# Side-chain swaps in a minibinder against LptA

The target is LptA from Xanthomonadaceae, a protein that helps carry lipopolysaccharide to the outer membrane. Its site consists mostly of strands, with many hydrophobic side chains and some polar and charged ones.

Target sequence: MRPNPVNLLPALLLLAAASGAAAKSTDRKQPMDIAADSSDMLLNDDGVSKICGNVRISQGTLAIDADCAEVTRVKGDLTQVTLTGAPARLRQVNDNGEPMDASAARIIYFTKAAQITLSGGVVIDQPRGSMRGESIRYDLNTGRLNGGGDGSRIQMRLSPKPEGGG

Starting 63-residue binder: MVEVEIVIENGKRRIRYRIPSEEYEKAYEEFLKKYGLKEASGLAALLLNVAVILAYGISKALQ

Modelled complex:
């Protein structure tokens, strides 16, 4: 198994992303459907608005299942989006038709930090391998996954096929 | 434009929102620019797409 050899080579990472392992490129050309049992909207510029109850979000092959989805605003700016479920589940296929899955009890996107955190029975499955843990953070700018740090461990299994920037 | 409807499915109320693709495509590109994000692949692409859908789609549906 290779560790991630590409540190501080963002241009090479961009070329790899452009060359064909991207999310299903036609998904963004499809309408987005969102369904839920209830909504609780705050009309002011501060606070949490949410949809709850068998939340289903889809766009092409991308699918989200959750118990609730929440958006948080501060002074009108979106600062945080939270999914919760037992588990909340995310799915999509890439342009090669290969599935990618992630699930956790809680998934939070922090807009300013450009960070996604997954917590609570985290399972990530993708063509290159799988990862499990109780807390996993993903930096959207660097592409780094970090886990543990709260006393928990992560498990990772990597496919022998990844030919990353080596 | 966003379409909102309340439907009855199996005797239970559901709220449904539909966001047209052309509106989302513009918002996706603007979102990446606003937060300095780049296109990604693999797991990173899944998480990025989820982040944008949640940030835009639910925020738009709640208007």
């Amino acid at each position: 198994m290779r560790p991630n050899p590409v540190n501080l080579l963002p241009a090479l990472l961009l070329l790899a992303a452009a060359s064909g392992a991207a999310a299903k490129s036609t998904d963004r050309k499809q309408p987005m459907d969102i369904a839920a049992d209830s909504s609780d909207m705050l009309l002011n510029d501060d606070g949490v608005s949410k949809i709850c109850g068998n939340v289903r979000i889809s766009q092409g092959t991308l699918a989200i299942d959750a118990d609730c989805a929440e958006v948080t605003r501060v002074k009108g700016d979106l600062t945080q989006v939270t999914l919760t479920g037992a588990p909340a589940r995310l799915r999509q296929v890439n342009d090669n038709g290969e599935p990618m899955d992630a699930s956790a009890a809680r998934i939070i996107y922090f807009t300013k930090a450009a960070q996604i955190t997954l917590s609570g029975g985290v399972v990530i499955d993708q063509p290159r391998g799988s990862m499990r843990g109780e807390s996993i953070r993903y930096d959207l700018n660097t592409g780094r996954l970090n886990g543990g740090g709260d006393g928990s461990r992560i498990q990772m299994r990597l496919s022998p096929k990844p030919e990353g920037g080596g | 434009m966003v379409e909102v409807e309340i439907v009855i499915e199996n005797g239970k109320r559901r709220i449904r929102y539909r966001i047209p693709s052309e509106e989302y495509e513009k918002a996706y590109e603007e979102f990446l620019k606003k937060y300095g994000l780049k296109e990604a692949s693999g797991l990173a692409a899944l998480l990025l797409n989820v982040a944008v859908i949640l940030a835009y789609g639910i925020s738009k549906a709640l208007q």

The structures and outcomes described here are all computed predictions about the interface, not measurements. Each design is made from, and compared with, the best so far, called the reference. Residues belong to the binder unless marked as the target's.

## Arg14Lys and Glu39Leu

Arg14, in strand 2, pairs with target Asp37 and hydrogen-bonds to the backbone of target Gly53 and Asn54. Loop residue Glu39 pairs with target Arg28. How do lysine and leucine compare?

The combination is predicted to be deleterious. Lys14 makes a backbone hydrogen bond with target Asp37, but both salt bridges disappear, which may explain the loss.

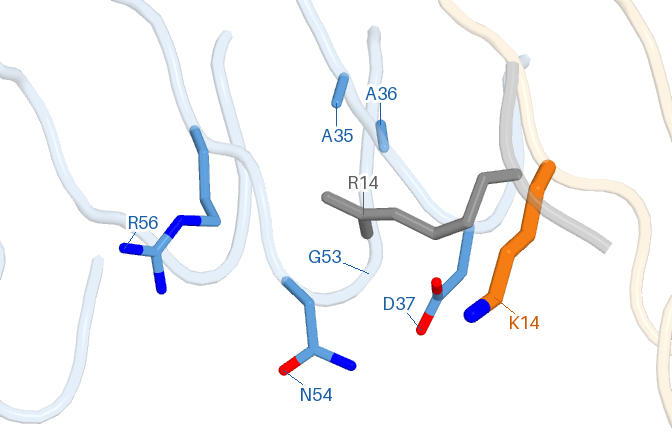
Arg14Lys, with the old side chain gray, the new one orange, and target residues including Asp37, Gly53 and Asn54 blue. In every panel, a dashed line is a polar contact in that particular model; the text counts only contacts that most of the models share.

## Leu37Ala

Loop residue Leu37 rests against target Leu140. What happens when it shrinks to alanine?

The predicted effect is neutral. Ala37 only grazes target Leu140, but Phe31 and Ala51 now reach it, perhaps compensating.

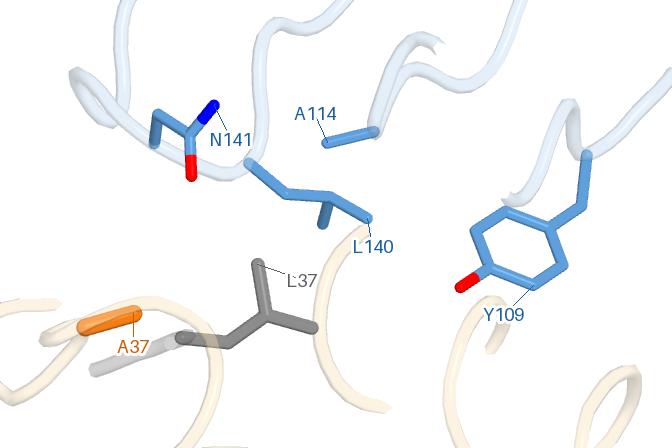
Leu37Ala beside target Tyr109, Leu140 and Asn141.

## Tyr28Asp and Ile58Glu

Tyr28, in helix 1, hydrogen-bonds to target Arg28, while Ile58, in helix 2, touches target Ile51, Ala69 and Val71. How do acids fare here?

Together they are predicted to be deleterious. Asp28 and Glu58 form salt bridges with target Arg28 and Arg73 respectively, but these may not repay the lost hydrophobic packing.

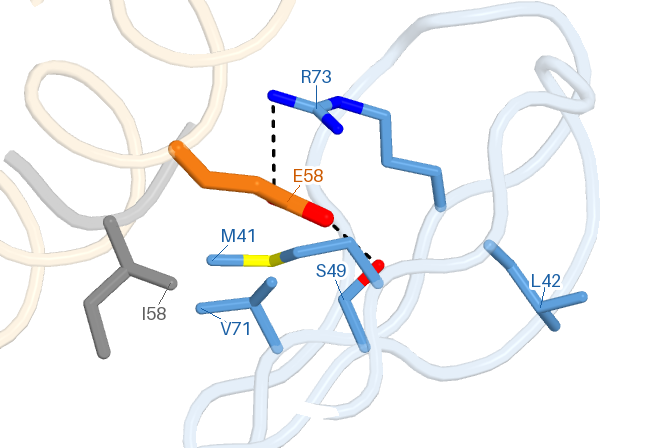
Ile58Glu near target Met41, Ser49 and Arg73, with the old binder overlaid on the new pose.

## Tyr17His

Tyr17, in strand 2, lies against target Ile34, and their backbones share a hydrogen bond. Does histidine change anything?

This swap is predicted to be neutral. The packing goes but the backbone bond stays, suggesting that strand pairing matters more here.

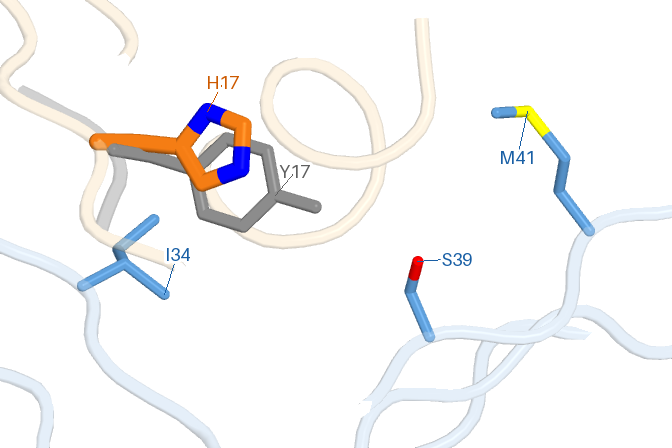
Tyr17His with target Ile34, Ser39 and Met41.

## Arg18Leu and Gly57Lys

In strand 2, Arg18 touches target Pro31 and pairs with target Asp33. Gly57, in helix 2, skims target Met32 and Ile34. What do leucine and lysine bring?

A deleterious effect is predicted. Leu18 still touches target Asp33 and Lys57 reaches target Met41. Losing the salt bridge, along with Asn49's hydrogen bond to target Gln92, is a plausible cause.

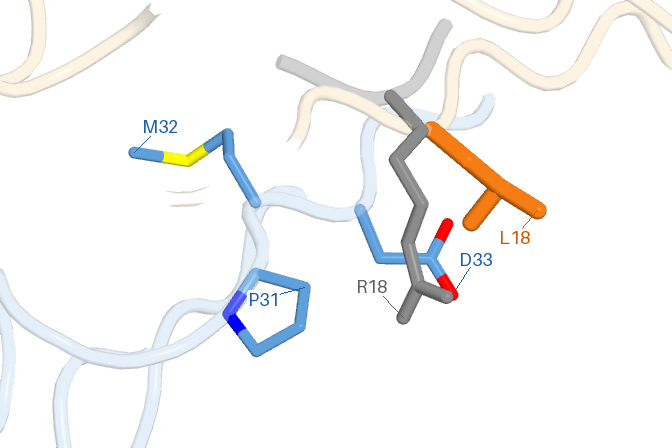
Arg18Leu alongside target Pro31, Met32 and Asp33.

## Ile19Phe, Ser21Ala and Leu46Arg

Strand residue Ile19 pairs with target Met32, and Ser21, in helix 1, hydrogen-bonds to target Lys29's backbone. Leu46, in helix 2, meets target Leu90, Arg91, Met100 and Asp101. What follows from swapping all three?

The design is predicted to be deleterious. Phe19 keeps the pairing, Ala21 loses its hydrogen bond, and Arg46 touches target Gln92 and Met100. Charge may suit this partly hydrophobic patch poorly, though no swap is isolated.

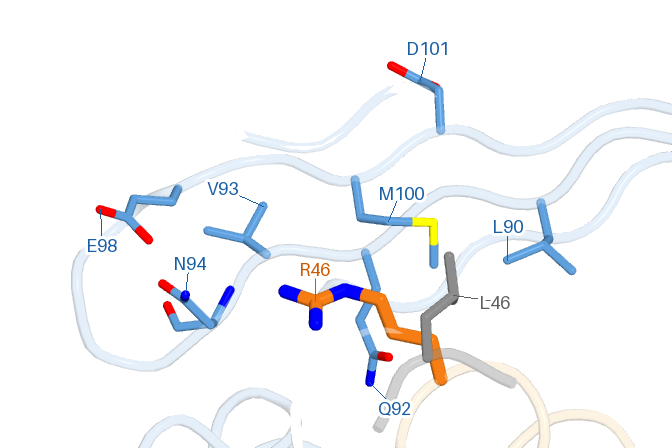
Leu46Arg among target Leu90, Gln92 and Met100.

## Leu37Glu and Ala40Leu

Leu37 contacts target Leu140, whereas its loop neighbor Ala40 has no consistent partner. How does the loop take glutamate and leucine?

These swaps are predicted to be deleterious. Glu37 finds no lasting contact and Leu40 only brushes target Leu140. Unlike with Ala37, no other residue makes up the packing, which may be the difference.

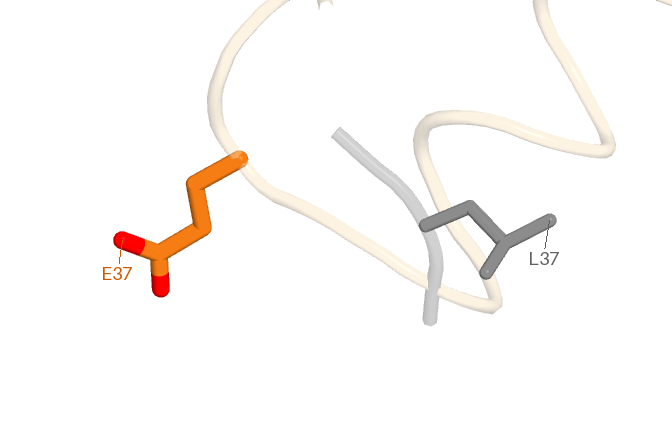
Leu37Glu, with the old binder overlaid on the new pose and no target residue near enough to draw.

## Leu37Phe and Ala44Ser

Leu37 lies against target Leu140, and Ala44, in helix 2, against target Tyr138. What if they gain a ring and a hydroxyl?

The prediction is neutral. Ser44 keeps its contact, while Phe37 hardly reaches target Leu140. Ala51 again picks up that leucine, possibly offsetting the loss.

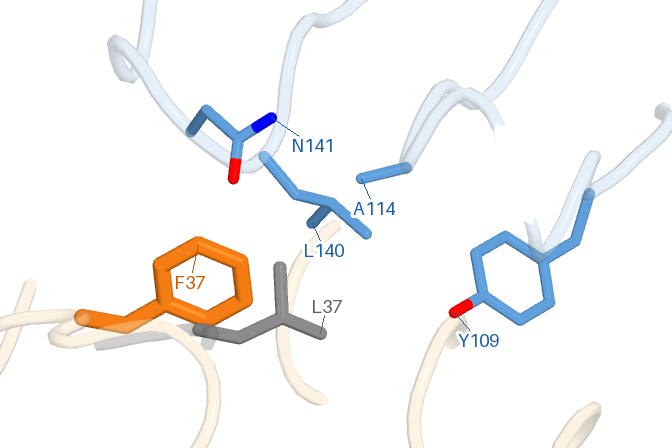
Leu37Phe near target Tyr109, Leu140 and Asn141.

## Leu47Phe and Leu54Phe

Along helix 2, Leu47 meets target Ile116 and Tyr138, and Leu54 meets target Ile64, Val81 and Leu83. How do phenylalanines fit?

The pair is predicted to be beneficial and enters the reference. Phe47 adds target Leu90, Ala102 and Leu118, while Phe54 trades target Ile64 for target Tyr109. The added bulk probably fills this hydrophobic surface more fully.

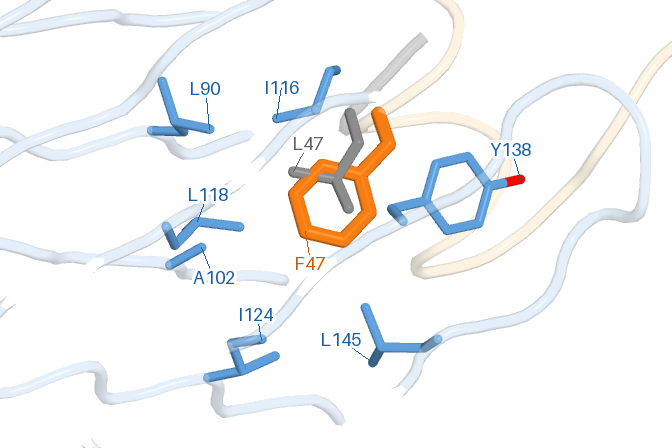
Leu47Phe amid target Leu90, Ala102, Ile116, Leu118 and Tyr138.

## Ile15Phe and Leu62Asp

Strand residue Ile15 pairs with target Ala36 and touches target Ser38 and Ser39. Leu62, late in helix 2, contacts a patch including target Met41, Ile51 and Val71. What do phenylalanine and aspartate do?

They are predicted to be strongly deleterious. The pose shifts: Phe15 keeps its pairing, but Asp62 leaves the patch for target Leu43. The cost of burying an acid is a likely contributor.

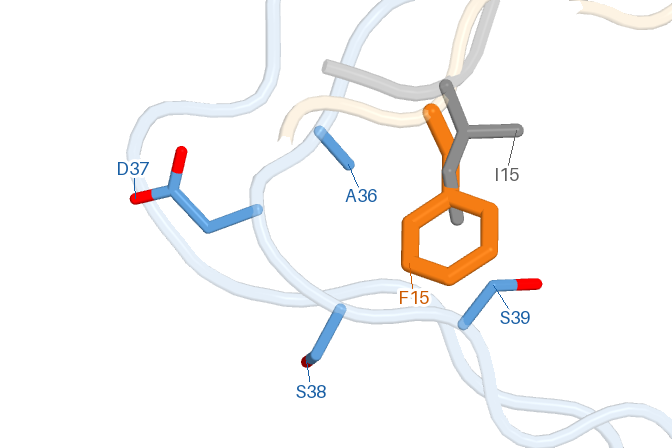
Ile15Phe along target Ala36, Asp37, Ser38 and Ser39.

## Ser59Val

Ser59, in helix 2, touches target Leu78, and its backbone hydrogen-bonds to target Arg73. How does valine compare?

Valine is predicted to be deleterious. It loses both interactions and only skirts target Val71 and Arg73. Its branched shape, generally unfavorable in helices, may disturb the local geometry.

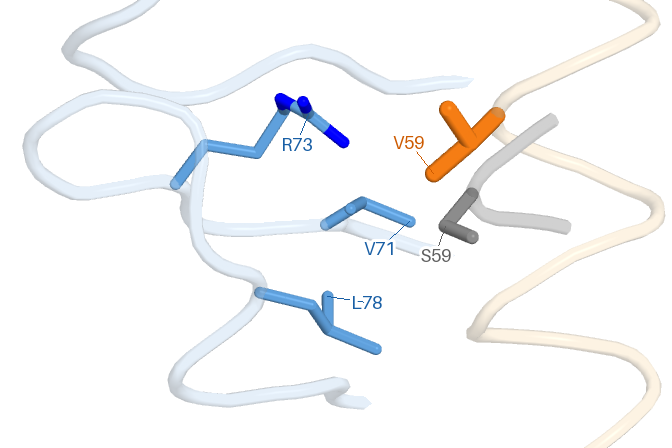
Ser59Val beside target Val71, Arg73 and Leu78.

## Phe47Tyr and Leu62Phe

Phe47 sits among target Ile116, Leu118 and Tyr138, and Leu62 on the patch around target Ile51 and Val71. What if both grow?

The predicted result is strongly deleterious. Tyr47 keeps the same partners, while Phe62 retains only target Met41. A buried hydroxyl, an ill-fitting ring or both could be responsible.

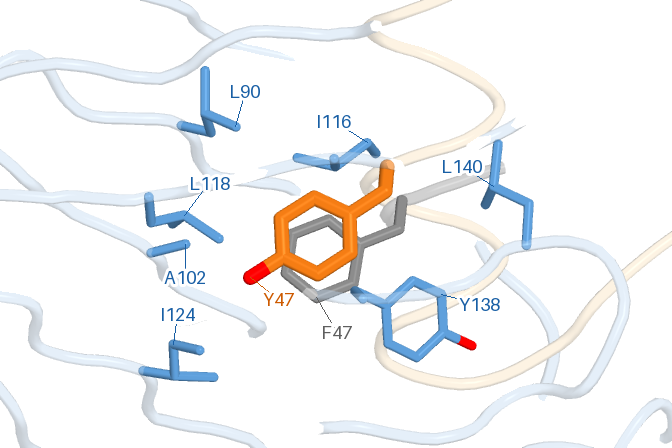
Phe47Tyr among target Leu90, Ile116, Leu118 and Tyr138.

## Ile53Val and Phe54Leu

In helix 2, Ile53 touches target Met32, Ile57, Leu62 and Ile64, and Phe54 touches target Val81, Leu83 and Tyr109. Does trimming them matter?

Trimming is predicted to be neutral, so the reference stands. Val53 keeps target Met32 and Leu62, and Leu54 regains target Ile64. These positions seem to tolerate modest changes in hydrophobic size.

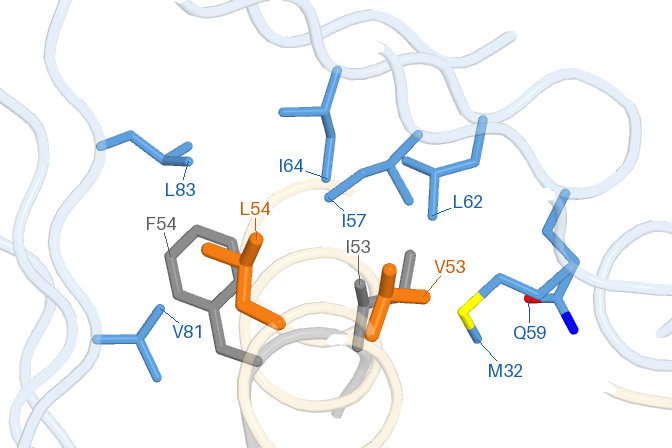
Ile53Val and Phe54Leu with target Met32, Leu62, Ile64, Val81 and Leu83.

## Ser21Ala, Leu46Phe and Phe54Leu

Ser21 hydrogen-bonds to target Lys29's backbone, Leu46 touches target Leu90 and Met100, and Phe54 meets target Val81, Leu83 and Tyr109. How does this combination fare?

It is predicted to be beneficial, and all three swaps carry forward. Ala21 loses its bond but reaches target Pro31, Leu54 returns to target Ile64, and Phe46 adds target Arg91, Gln92, Asp101 and Ala102. The ring's wider coverage may help, although its share cannot be separated.

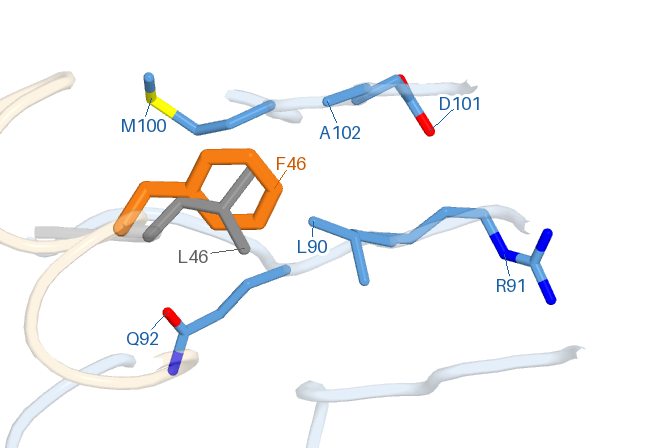
Leu46Phe against target Leu90, Gln92, Met100 and Ala102.

## Ala51Arg

Ala51, in helix 2, touches target Tyr109. What happens with a long, charged side chain?

Arginine is predicted to be beneficial and joins the reference. It hydrogen-bonds to target Tyr109 and lies against both that ring and target Leu140. Its hydrocarbon stem likely provides packing while its tip finds a polar partner.

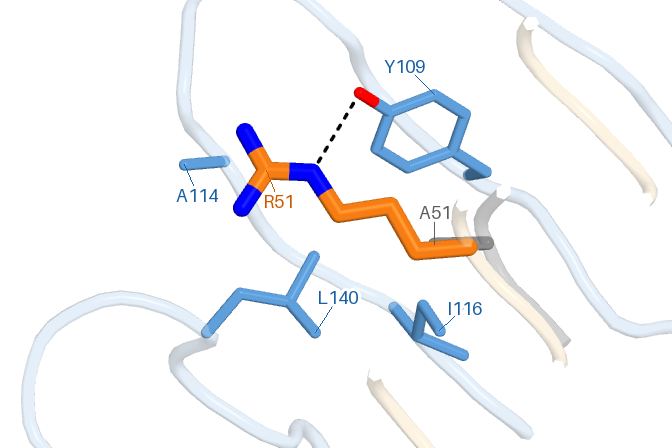
Ala51Arg with target Tyr109, Ala114, Ile116 and Leu140.

## Ala21Glu, Phe31Val and Gly42Glu

In helix 1, Ala21 contacts target Gln30 and Pro31, and Phe31 grazes target Tyr109. Loop residue Gly42 shares a backbone hydrogen bond with the target's own Ala21. What comes of replacing them?

A strongly deleterious effect is predicted. Glu21 touches target Lys29, Val31 has no stable partner, and Glu42 trades its bond for contact with target Asn94 and Met100. Salt bridges from Glu25 and Glu39 also vanish, perhaps because added charge or the loss of a flexible glycine rearranges this region.

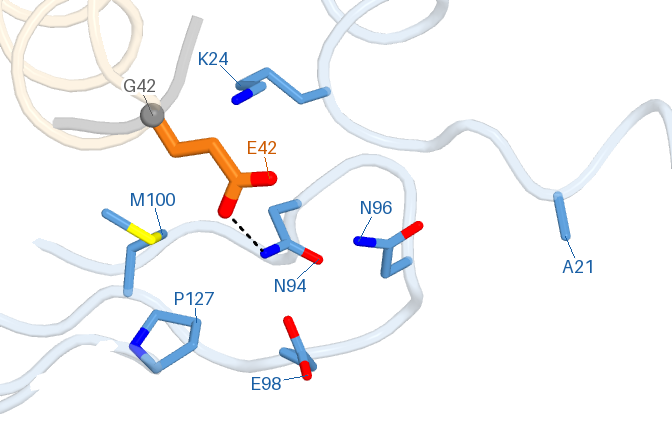
Gly42Glu near target Ala21, Asn94 and Met100.

## What this target wants from a binder

The best design carries Ser21Ala, Leu46Phe, Leu47Phe and Ala51Arg. It is predicted to be far better than the start, with a confidently modelled interface.

Its sequence: MVEVEIVIENGKRRIRYRIPAEEYEKAYEEFLKKYGLKEASGLAAFFLNVRVILAYGISKALQ

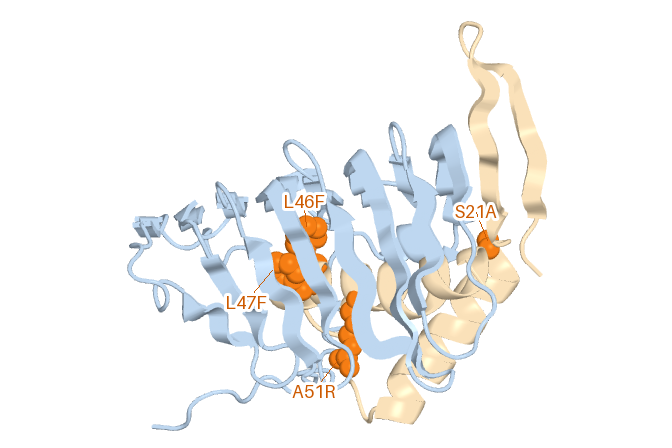
The final complex, with the target pale blue, the binder pale orange and side chains that differ from the start as orange spheres.

The predictions favor a paired strand together with a largely hydrophobic helix. Positions 15, 17 and 19 supply backbone hydrogen bonds, flanked by Arg14 and Arg18, which pair with target Asp37 and Asp33. Glu25 and Glu39 complement target Lys29 and Arg28.

On helix 2, the favored pattern is phenylalanine at 46 and 47, arginine at 51, hydrophobic side chains at 53 and 54, isoleucine at 58, serine at 59 and leucine at 62. Position 17 tolerates histidine, and 37 tolerates alanine or phenylalanine.

The predictions disfavor valine at 59. Less certainly, since these swaps come in combinations, they also argue against removing the strand's arginines, placing charge at 46, 58 or 62, adding glutamate at 21, 37 or 42, and combining Tyr47 with Phe62.